# Fitting a nanobody to a bacterial metal-binding protein

How does a binder grip a surface made largely of loops, where glycines, cysteines and greasy side chains lie among charges of both signs? That is the problem posed by this site on a bacterial metal-binding protein, and the binder here is a nanobody. All the structures and outcomes below are computed predictions, and none has been checked by experiment.

Target sequence: MNLTKDSRPLRRSLAASLLLALAACSNAAQAATYTMFRDAGCGCCLSWAGHVEHGLEAEVASVDTDDMAALKTAKGVPQDLWSCHTMEVDGYIIEGHVPADAVAKLLRERPEGVAGLAVPGMPLGSPGMEVGEQVQPYDVIAFGPGGRSVFASYP

Starting nanobody: QVQLVESGGGLVQAGGSLRLSCAASGFISRIIAMGWYRQAPGKQRELVAAIIHLDNTYYADFVKGRFTISRGNAKNTVYLQMNSLSVEDTAVYYCATVVFDEVYRRDYLYWGQGTQVTVSS

The two are predicted to dock like this:
Amino acid sequence: MNLTKDSRPLRRSLAASLLLALAACSNAAQAATYTMFRDAGCGCCLSWAGHVEHGLEAEVASVDTDDMAALKTAKGVPQDLWSCHTMEVDGYIIEGHVPADAVAKLLRERPEGVAGLAVPGMPLGSPGMEVGEQVQPYDVIAFGPGGRSVFASYP
Amino acid sequence: QVQLVESGGGLVQAGGSLRLSCAASGFISRIIAMGWYRQAPGKQRELVAAIIHLDNTYYADFVKGRFTISRGNAKNTVYLQMNSLSVEDTAVYYCATVVFDEVYRRDYLYWGQGTQVTVSS
């Protein structure tokens, strides 16, 4: 009886390698995390974050910020485009209630001269501003060193 | 889970004024908007006015500067001052609020019971 020829060490090594491969595959499904800066108590900001999480299959970390004006200035958001929150997405700045499909288009196309997208103010019917069925028309504005342009229009 | 209580409705002559009030109570996580809707007989419910974050306001076009929405000292109370009322303003007026629920990560729309406003000629 040659019990010492048991291949248990090879079986353990193969099982460990297979488990590491499965763990690597599991880790590949982890969602991206983006940081959103807002005033404390902004309910529409949190509602908007939910739209982004769903539409981009990502997580949004909310950071309460005492001086949003200073933050927007430091991040280069033109004052006439300001809204209630500011988010960093993959090196871009997203200002306000930008629809998730517009953010997805930005990340796909990565146009030259664009630093970010903005929806100024809080238009009714924009993502996170659904107040009944009322909808105000609004534009998504691309801004950056290349100037400004209308990136998309809603509805 | 959220209760809205309206008051201030009633009968008024054309050209007169009324002040509606609404107080929200119960589990209130994050208010997105508070406001007023109205529904006249045989018509669809329509938004009259809303107050949102940073006290920004919205008014329907038919308001024509006659109504003013404002927030009370308590954040969960709103008022609608209605001036220069006409018979076309006769409706049931509903307080409404849109709330973000942080537990379910969803918006919820809550309605009050309504208060009748009747404008006589």
């Amino acid at each position: 009886m040659n019990l010492t020829k048991d291949s248990r060490p090879l079986r353990r090594s193969l099982a460990a390698s297979l488990l590491l491969a499965l763990a690597a595959c599991s880790n590949a499904a982890q969602a991206a995390t983006y940081t959103m800066f807002r005033d404390a108590g902004c309910g529409c900001c949190l509602s908007w974050a939910g739209h982004v999480e769903h539409g981009l299959e990502a997580e949004v970390a909310s950071v309460d910020t005492d001086d949003m004006a200073a933050l927007k200035t430091a991040k280069g958001v033109p004052q006439d485009l300001w809204s209630c929150h500011t988010m960093e997405v993959d090196g871009y700045i997203i200002e306000g209630h930008v629809p998730a499909d517009a953010v997805a288009k930005l990340l796909r196309e990565r146009p030259e001269g664009v630093a970010g997208l903005a929806v100024p103010g809080m238009p009714l019917g924009s993502p996170g501003m659904e107040v009944g069925e009322q909808v105000q028309p609004y534009d998504v504005i691309a801004f950056g060193p290349g100037g400004r342009s209308v990136f998309a229009s809603y509805p | 889970q959220v209760q809205l209580v309206e008051s201030g409705g009633g009968l008024v002559q054309a050209g007169g004024s009324l002040r509606l009030s609404c107080a929200a109570s119960g589990f209130i996580s994050r208010i997105i908007a508070m406001g007023w809707y109205r529904q006249a007989p045989g018509k669809q419910r329509e938004l009259v006015a809303a107050i949102i974050h940073l006290d920004n306001t919205y008014y329907a076009d038919f308001v024509k500067g006659r109504f003013t929405i404002s927030r009370g000292n308590a954040k969960n109370t709103v008022y609608l001052q209605m001036n220069s009322l006409s018979v076309e303003d006769t409706a049931v007026y509903y307080c409404a609020t849109v709330v973000f629920d942080e537990v379910y990560r969803r918006d919820y729309l809550y309605w009050g019971q309504g208060t009748q406003v009747t404008v006589s000629s």

Residues are numbered sequentially along each chain, not by an antibody scheme. In the starting model, all three binding loops (CDR1, CDR2 and CDR3) meet the target, as does part of the framework.

1. A33L+F100L+R105E is predicted to bind far worse than the starting design. Before the edits, Ala33 in CDR1 rests on target Val131, while in CDR3 Phe100 covers target Leu46 and Ser47, and Arg105 forms a salt bridge with target Glu53. The mutant has no reliable bound structure, so its contacts are unknown. Glutamate could repel Glu53 and the leucines could fit poorly, but these effects cannot be separated.

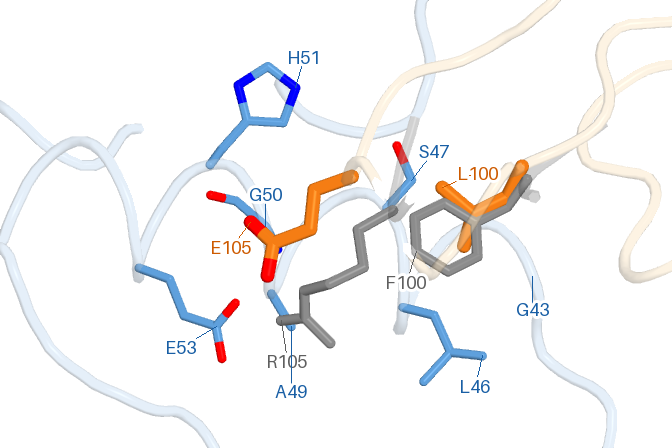
F100L and R105E overlaid on the starting pose near target Leu46, Ser47 and Glu53, with old side chains gray, new ones orange and target residues blue. Dashes in these pictures mark polar contacts in a single prediction; a bond that most other predictions lack is treated as absent in the text.

2. I32A+R105K+D107Y ranks far below the start. Ile32 in CDR1 originally lies against Gly43 and Cys44 in a target helix, and Asp107 in CDR3 hydrogen-bonds to target Ser47. Alanine may leave a gap, tyrosine may disrupt that bond, and lysine keeps the charge facing target Glu53 but alters its geometry. Without a dependable model of this complex, these remain possibilities.

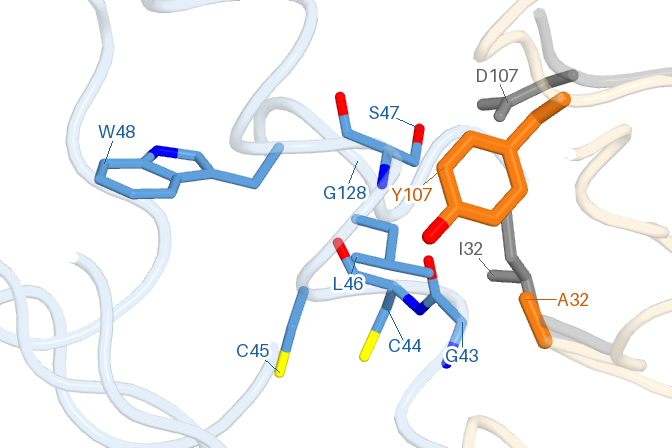
D107Y and I32A overlaid on the starting pose, with target Gly43, Cys44 and Ser47.

3. I32Y+F100N+E102F is expected to reduce affinity sharply relative to the start. All three original side chains lean on the target's Gly43 to Ser47 stretch, with CDR3's Glu102 touching Leu46. The mutant cannot be placed with confidence. Adding rings at two positions while removing one at the third plausibly spoils the fit around this helix.

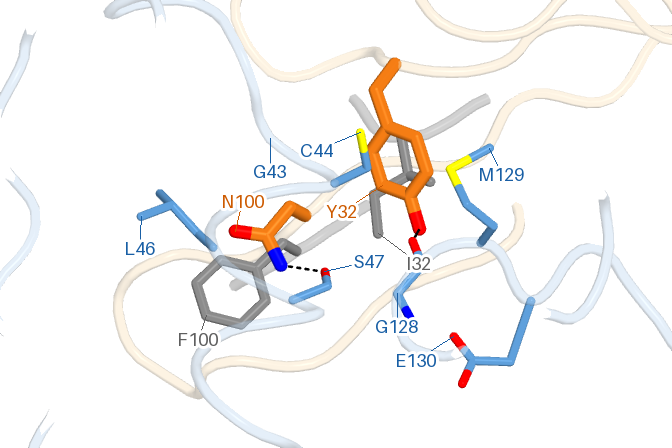
I32Y and F100N with target Gly43, Cys44, Leu46 and Ser47.

4. With I32V+A33D+I52V, predicted binding is much weaker than at the start. The valines shorten Ile32, at the target helix, and CDR2's Ile52, which contacts target Met122 and Met129. Aspartate introduces a charge where Ala33 meets the nonpolar target Val131. Burying that charge could be costly, though no trustworthy pose emerges to show it.

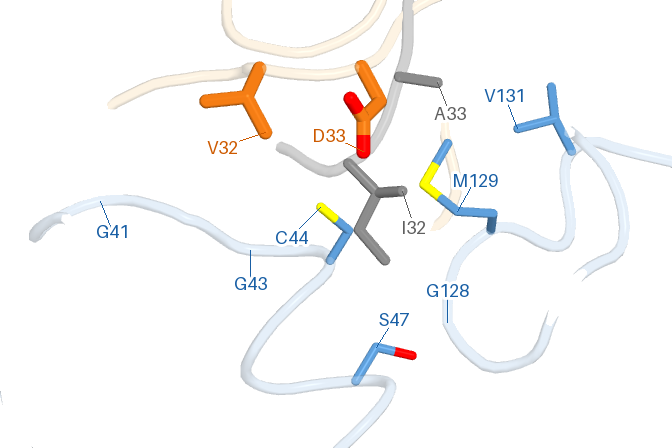
I32V and A33D superimposed on the starting pose beside target Gly43, Cys44 and Val131.

5. I32F+Y58I+E102Y ranks far lower than the start. Tyr58 in CDR2 normally lies across target Leu124 and Gln136, and isoleucine lacks its reach. The other edits bring rings to the positions facing target Gly43, Cys44 and Leu46. Glycine lets a partner approach the backbone closely, so phenylalanine at 32 may be crowded, but the mutant's placement is uncertain.

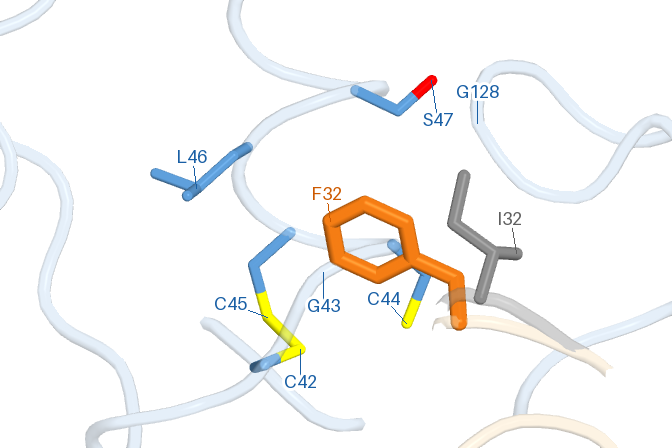
I32F overlaid on the starting pose near target Gly43, Cys44 and Ser47.

6. H53I+Y58S+F100T is predicted to bind much worse than the start. Each edit removes a ring from the interface: CDR2's His53 from target Cys42 and Met122, Tyr58 from target Leu124 and Gln136, and Phe100 from target Leu46 and Ser47. No convincing complex results, perhaps because the replacements cover too little surface.

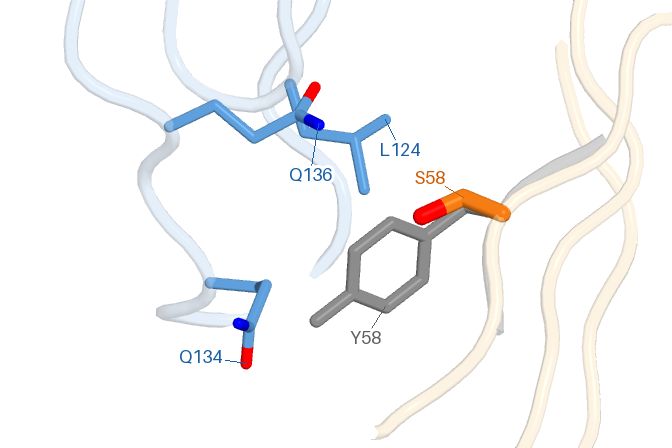
Y58S on the starting pose, with target Leu124, Gln134 and Gln136.

7. For I32Y+N56D+E102S, expected affinity falls far below the start. Tyrosine enlarges the residue facing target Gly43 and Cys44, aspartate adds charge where CDR2's Asn56 touches target Met122, and serine shortens the side chain reaching target Leu46. The new contacts are unresolved. Every replacement of Ile32 so far has fared badly, but always alongside other edits.

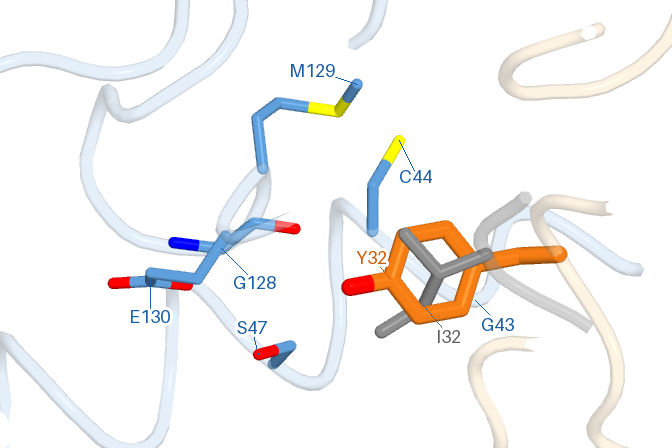
I32Y superimposed on the starting pose among target Gly43, Cys44 and Met129.

8. H53L alone ranks far lower than the start. Histidine sits against target Cys42 and Met122, neighbors that might seem to suit leucine, yet the mutant has no credible bound arrangement. Because this edit is isolated, it suggests that the position needs histidine's flat shape or polar nitrogens, and that hydrophobicity is not enough.

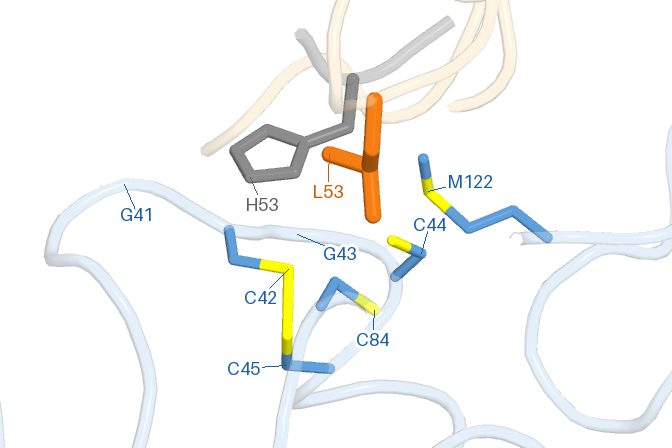
H53L overlaid on the starting pose near target Cys42, Cys84 and Met122.

9. R30Y+I31K+Y58N is predicted to bind worse than the start, though less drastically than the earlier mutants. In CDR1, Arg30 touches target Leu46 and lies near the like charge of target Arg38, while Ile31 only grazes target Gly43. The edits remove one positive charge, add another next door, and take Tyr58's ring away from target Leu124. With the pose in doubt, their separate effects are unclear.

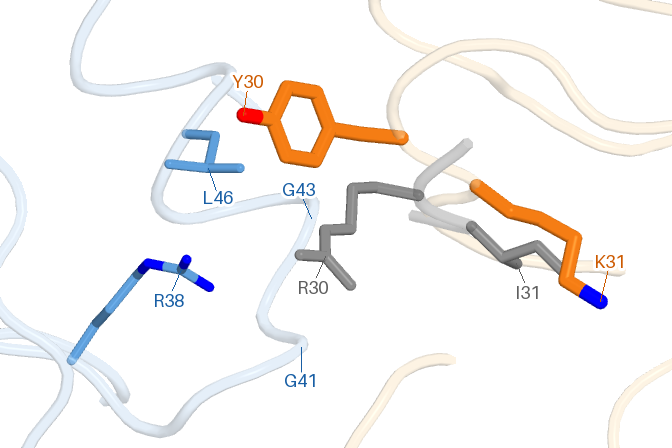
R30Y and I31K on the starting pose, with target Arg38, Gly43 and Leu46.

10. E102I is expected to reduce affinity greatly, leaving the start as the best design so far. Glu102 contacts target Leu46, so a hydrophobic replacement looks reasonable, but this one yields no well-defined complex. The position may prefer a long, flexible side chain with a water-friendly tip to a branched, greasy one.

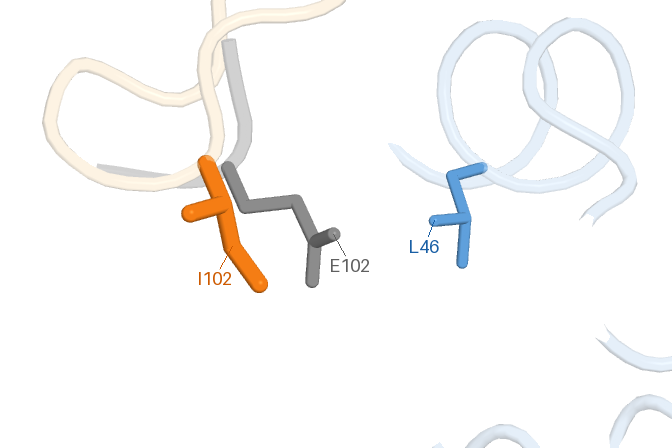
E102I overlaid on the starting pose beside target Leu46.

11. R30N is expected to enhance affinity greatly, and it is carried forward as the best design so far. Where Arg30 presses on target Leu46 close to target Arg38, the small, neutral Asn30 only brushes those residues and target Gly41 and Gly43. The gain comes despite a lost hydrogen bond from framework Tyr37 to the backbone of target Val131. Relief of charge repulsion is a likely reason. Mutant 9 also removes this charge, but its bulkier tyrosine or its other edits may mask the benefit.

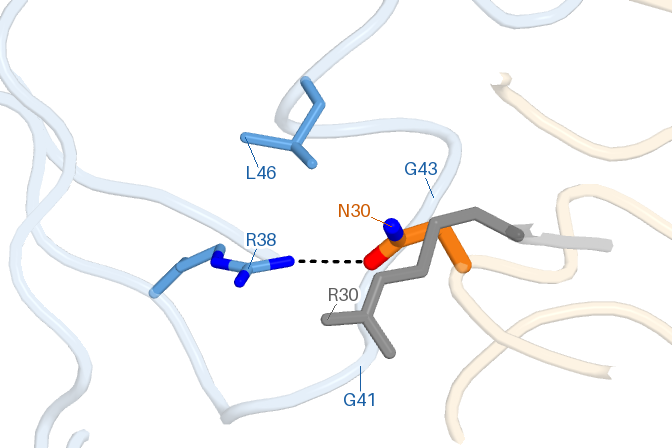
R30N with target Arg38, Gly41, Gly43 and Leu46.

12. Adding E102Y to the R30N design makes predicted binding far worse. Tyrosine still contacts target Leu46, but the interface shifts elsewhere: framework Leu47 loses target Gln134, Ile52 loses target Met122, and Tyr58 trades target Gln136 for Gln134. Together with E102I, this suggests that touching Leu46 is not sufficient, and that a stiff, uncharged side chain here may disturb how the nanobody sits.

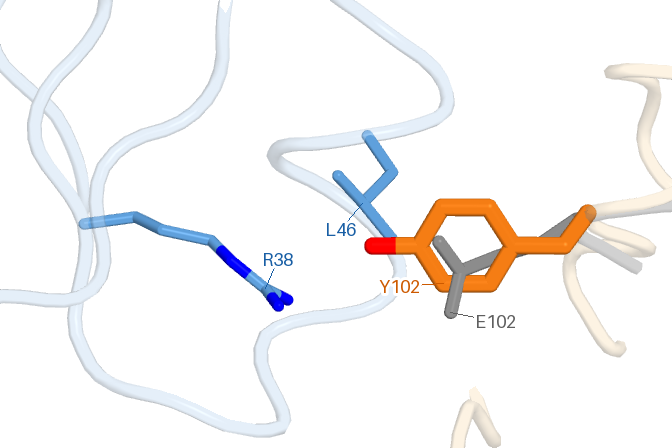
E102Y with target Arg38 and Leu46.

13. N56I ranks about level with the R30N design and is not kept. In that design Asn56 makes only glancing contact with target Met122, and isoleucine does the same. A greasier side chain probably gains little when so little of it meets the target.

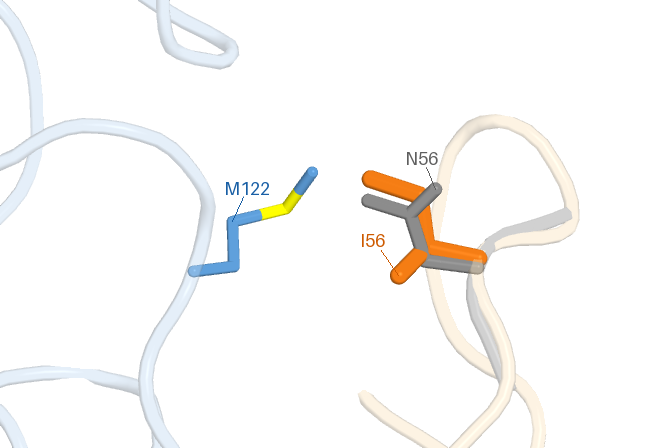
N56I beside target Met122.

14. Y58F leaves predicted affinity essentially unchanged, so R30N remains the best design so far. There, Tyr58 lies on target Leu124 and Gln136 and hydrogen-bonds to the backbone of target Met122. Phenylalanine gives up the bond, keeps the packing and also reaches target Gln134. The hydroxyl seems dispensable, or else the added contact offsets its loss.

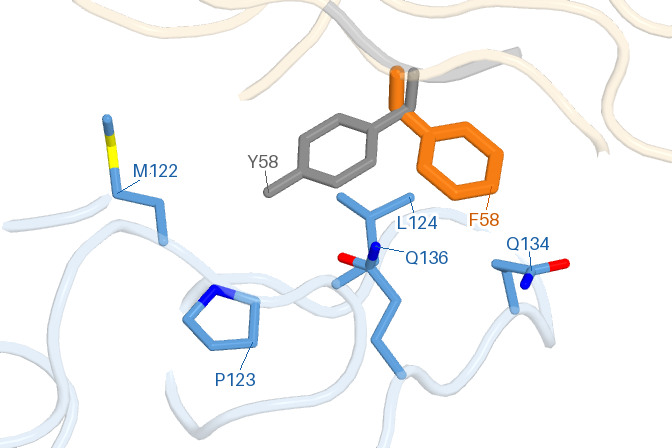
Y58F with target Met122, Leu124, Gln134 and Gln136.

15. I52A+F100Y+E102R is predicted to bind better than the R30N design, and all three edits are kept. Ala52 gives up isoleucine's contact with target Met122 and only skims target Met129, which the binder's Tyr58 now touches. Tyr100 stays on target Leu46 and Ser47 but drops a contact with target Gly43. Arg102 still rests on target Leu46, consistent with a preference for a long, flexible, charged side chain. It also brings positive charge near target Arg38, so the contacts do not fully explain the gain, and no single edit can take the credit.

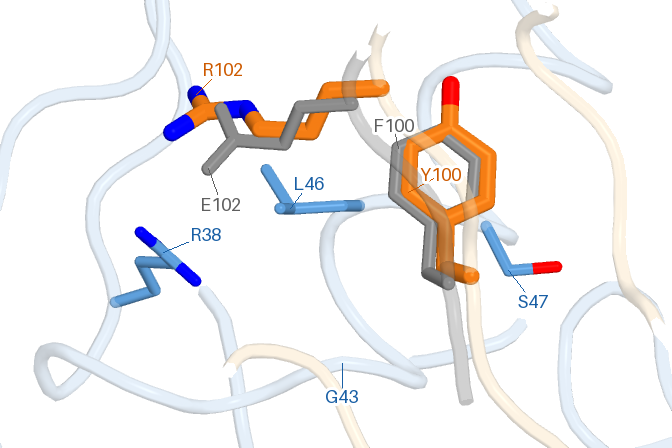
F100Y and E102R with target Arg38, Gly43, Leu46 and Ser47.

The best design overall is R30N+I52A+F100Y+E102R, which ranks far above the start and has a confidently predicted interface.

Final nanobody: QVQLVESGGGLVQAGGSLRLSCAASGFISNIIAMGWYRQAPGKQRELVAAIAHLDNTYYADFVKGRFTISRGNAKNTVYLQMNSLSVEDTAVYYCATVVYDRVYRRDYLYWGQGTQVTVSS

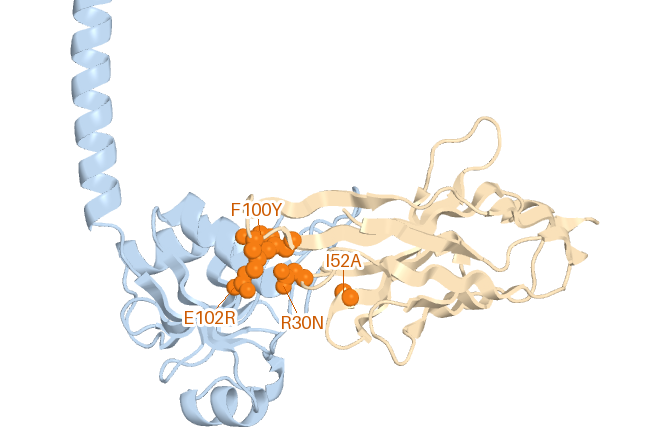
The whole final complex, with the target pale blue, the nanobody pale orange and the side chains that differ from the start shown as orange spheres.

What does this target want from a binder? Along its Gly43 to Ser47 helix, the predictions favor a nanobody with Ile32, an aromatic ring at 100 and a hydrogen bond from Asp107, though none of these is varied alone. At 102, facing target Leu46, they favor a long, charged side chain such as glutamate or, with its companion edits, arginine. On the target's loops, they favor the binder's His53, which contacts target Cys42 and Met122 and in the final model hydrogen-bonds to target Asp39. An aromatic ring at 58 covers target Leu124, the small, nonpolar Ala33 and Val98 meet target Val131, and position 56 accepts asparagine or isoleucine.

The clearest predicted gain comes from a small, neutral asparagine at binder position 30, near target Arg38. The predictions argue against arginine there, against leucine at 53, and against isoleucine or tyrosine at 102. At this site, a hydrophobic neighbor on the target is not reason enough to make the binder more hydrophobic.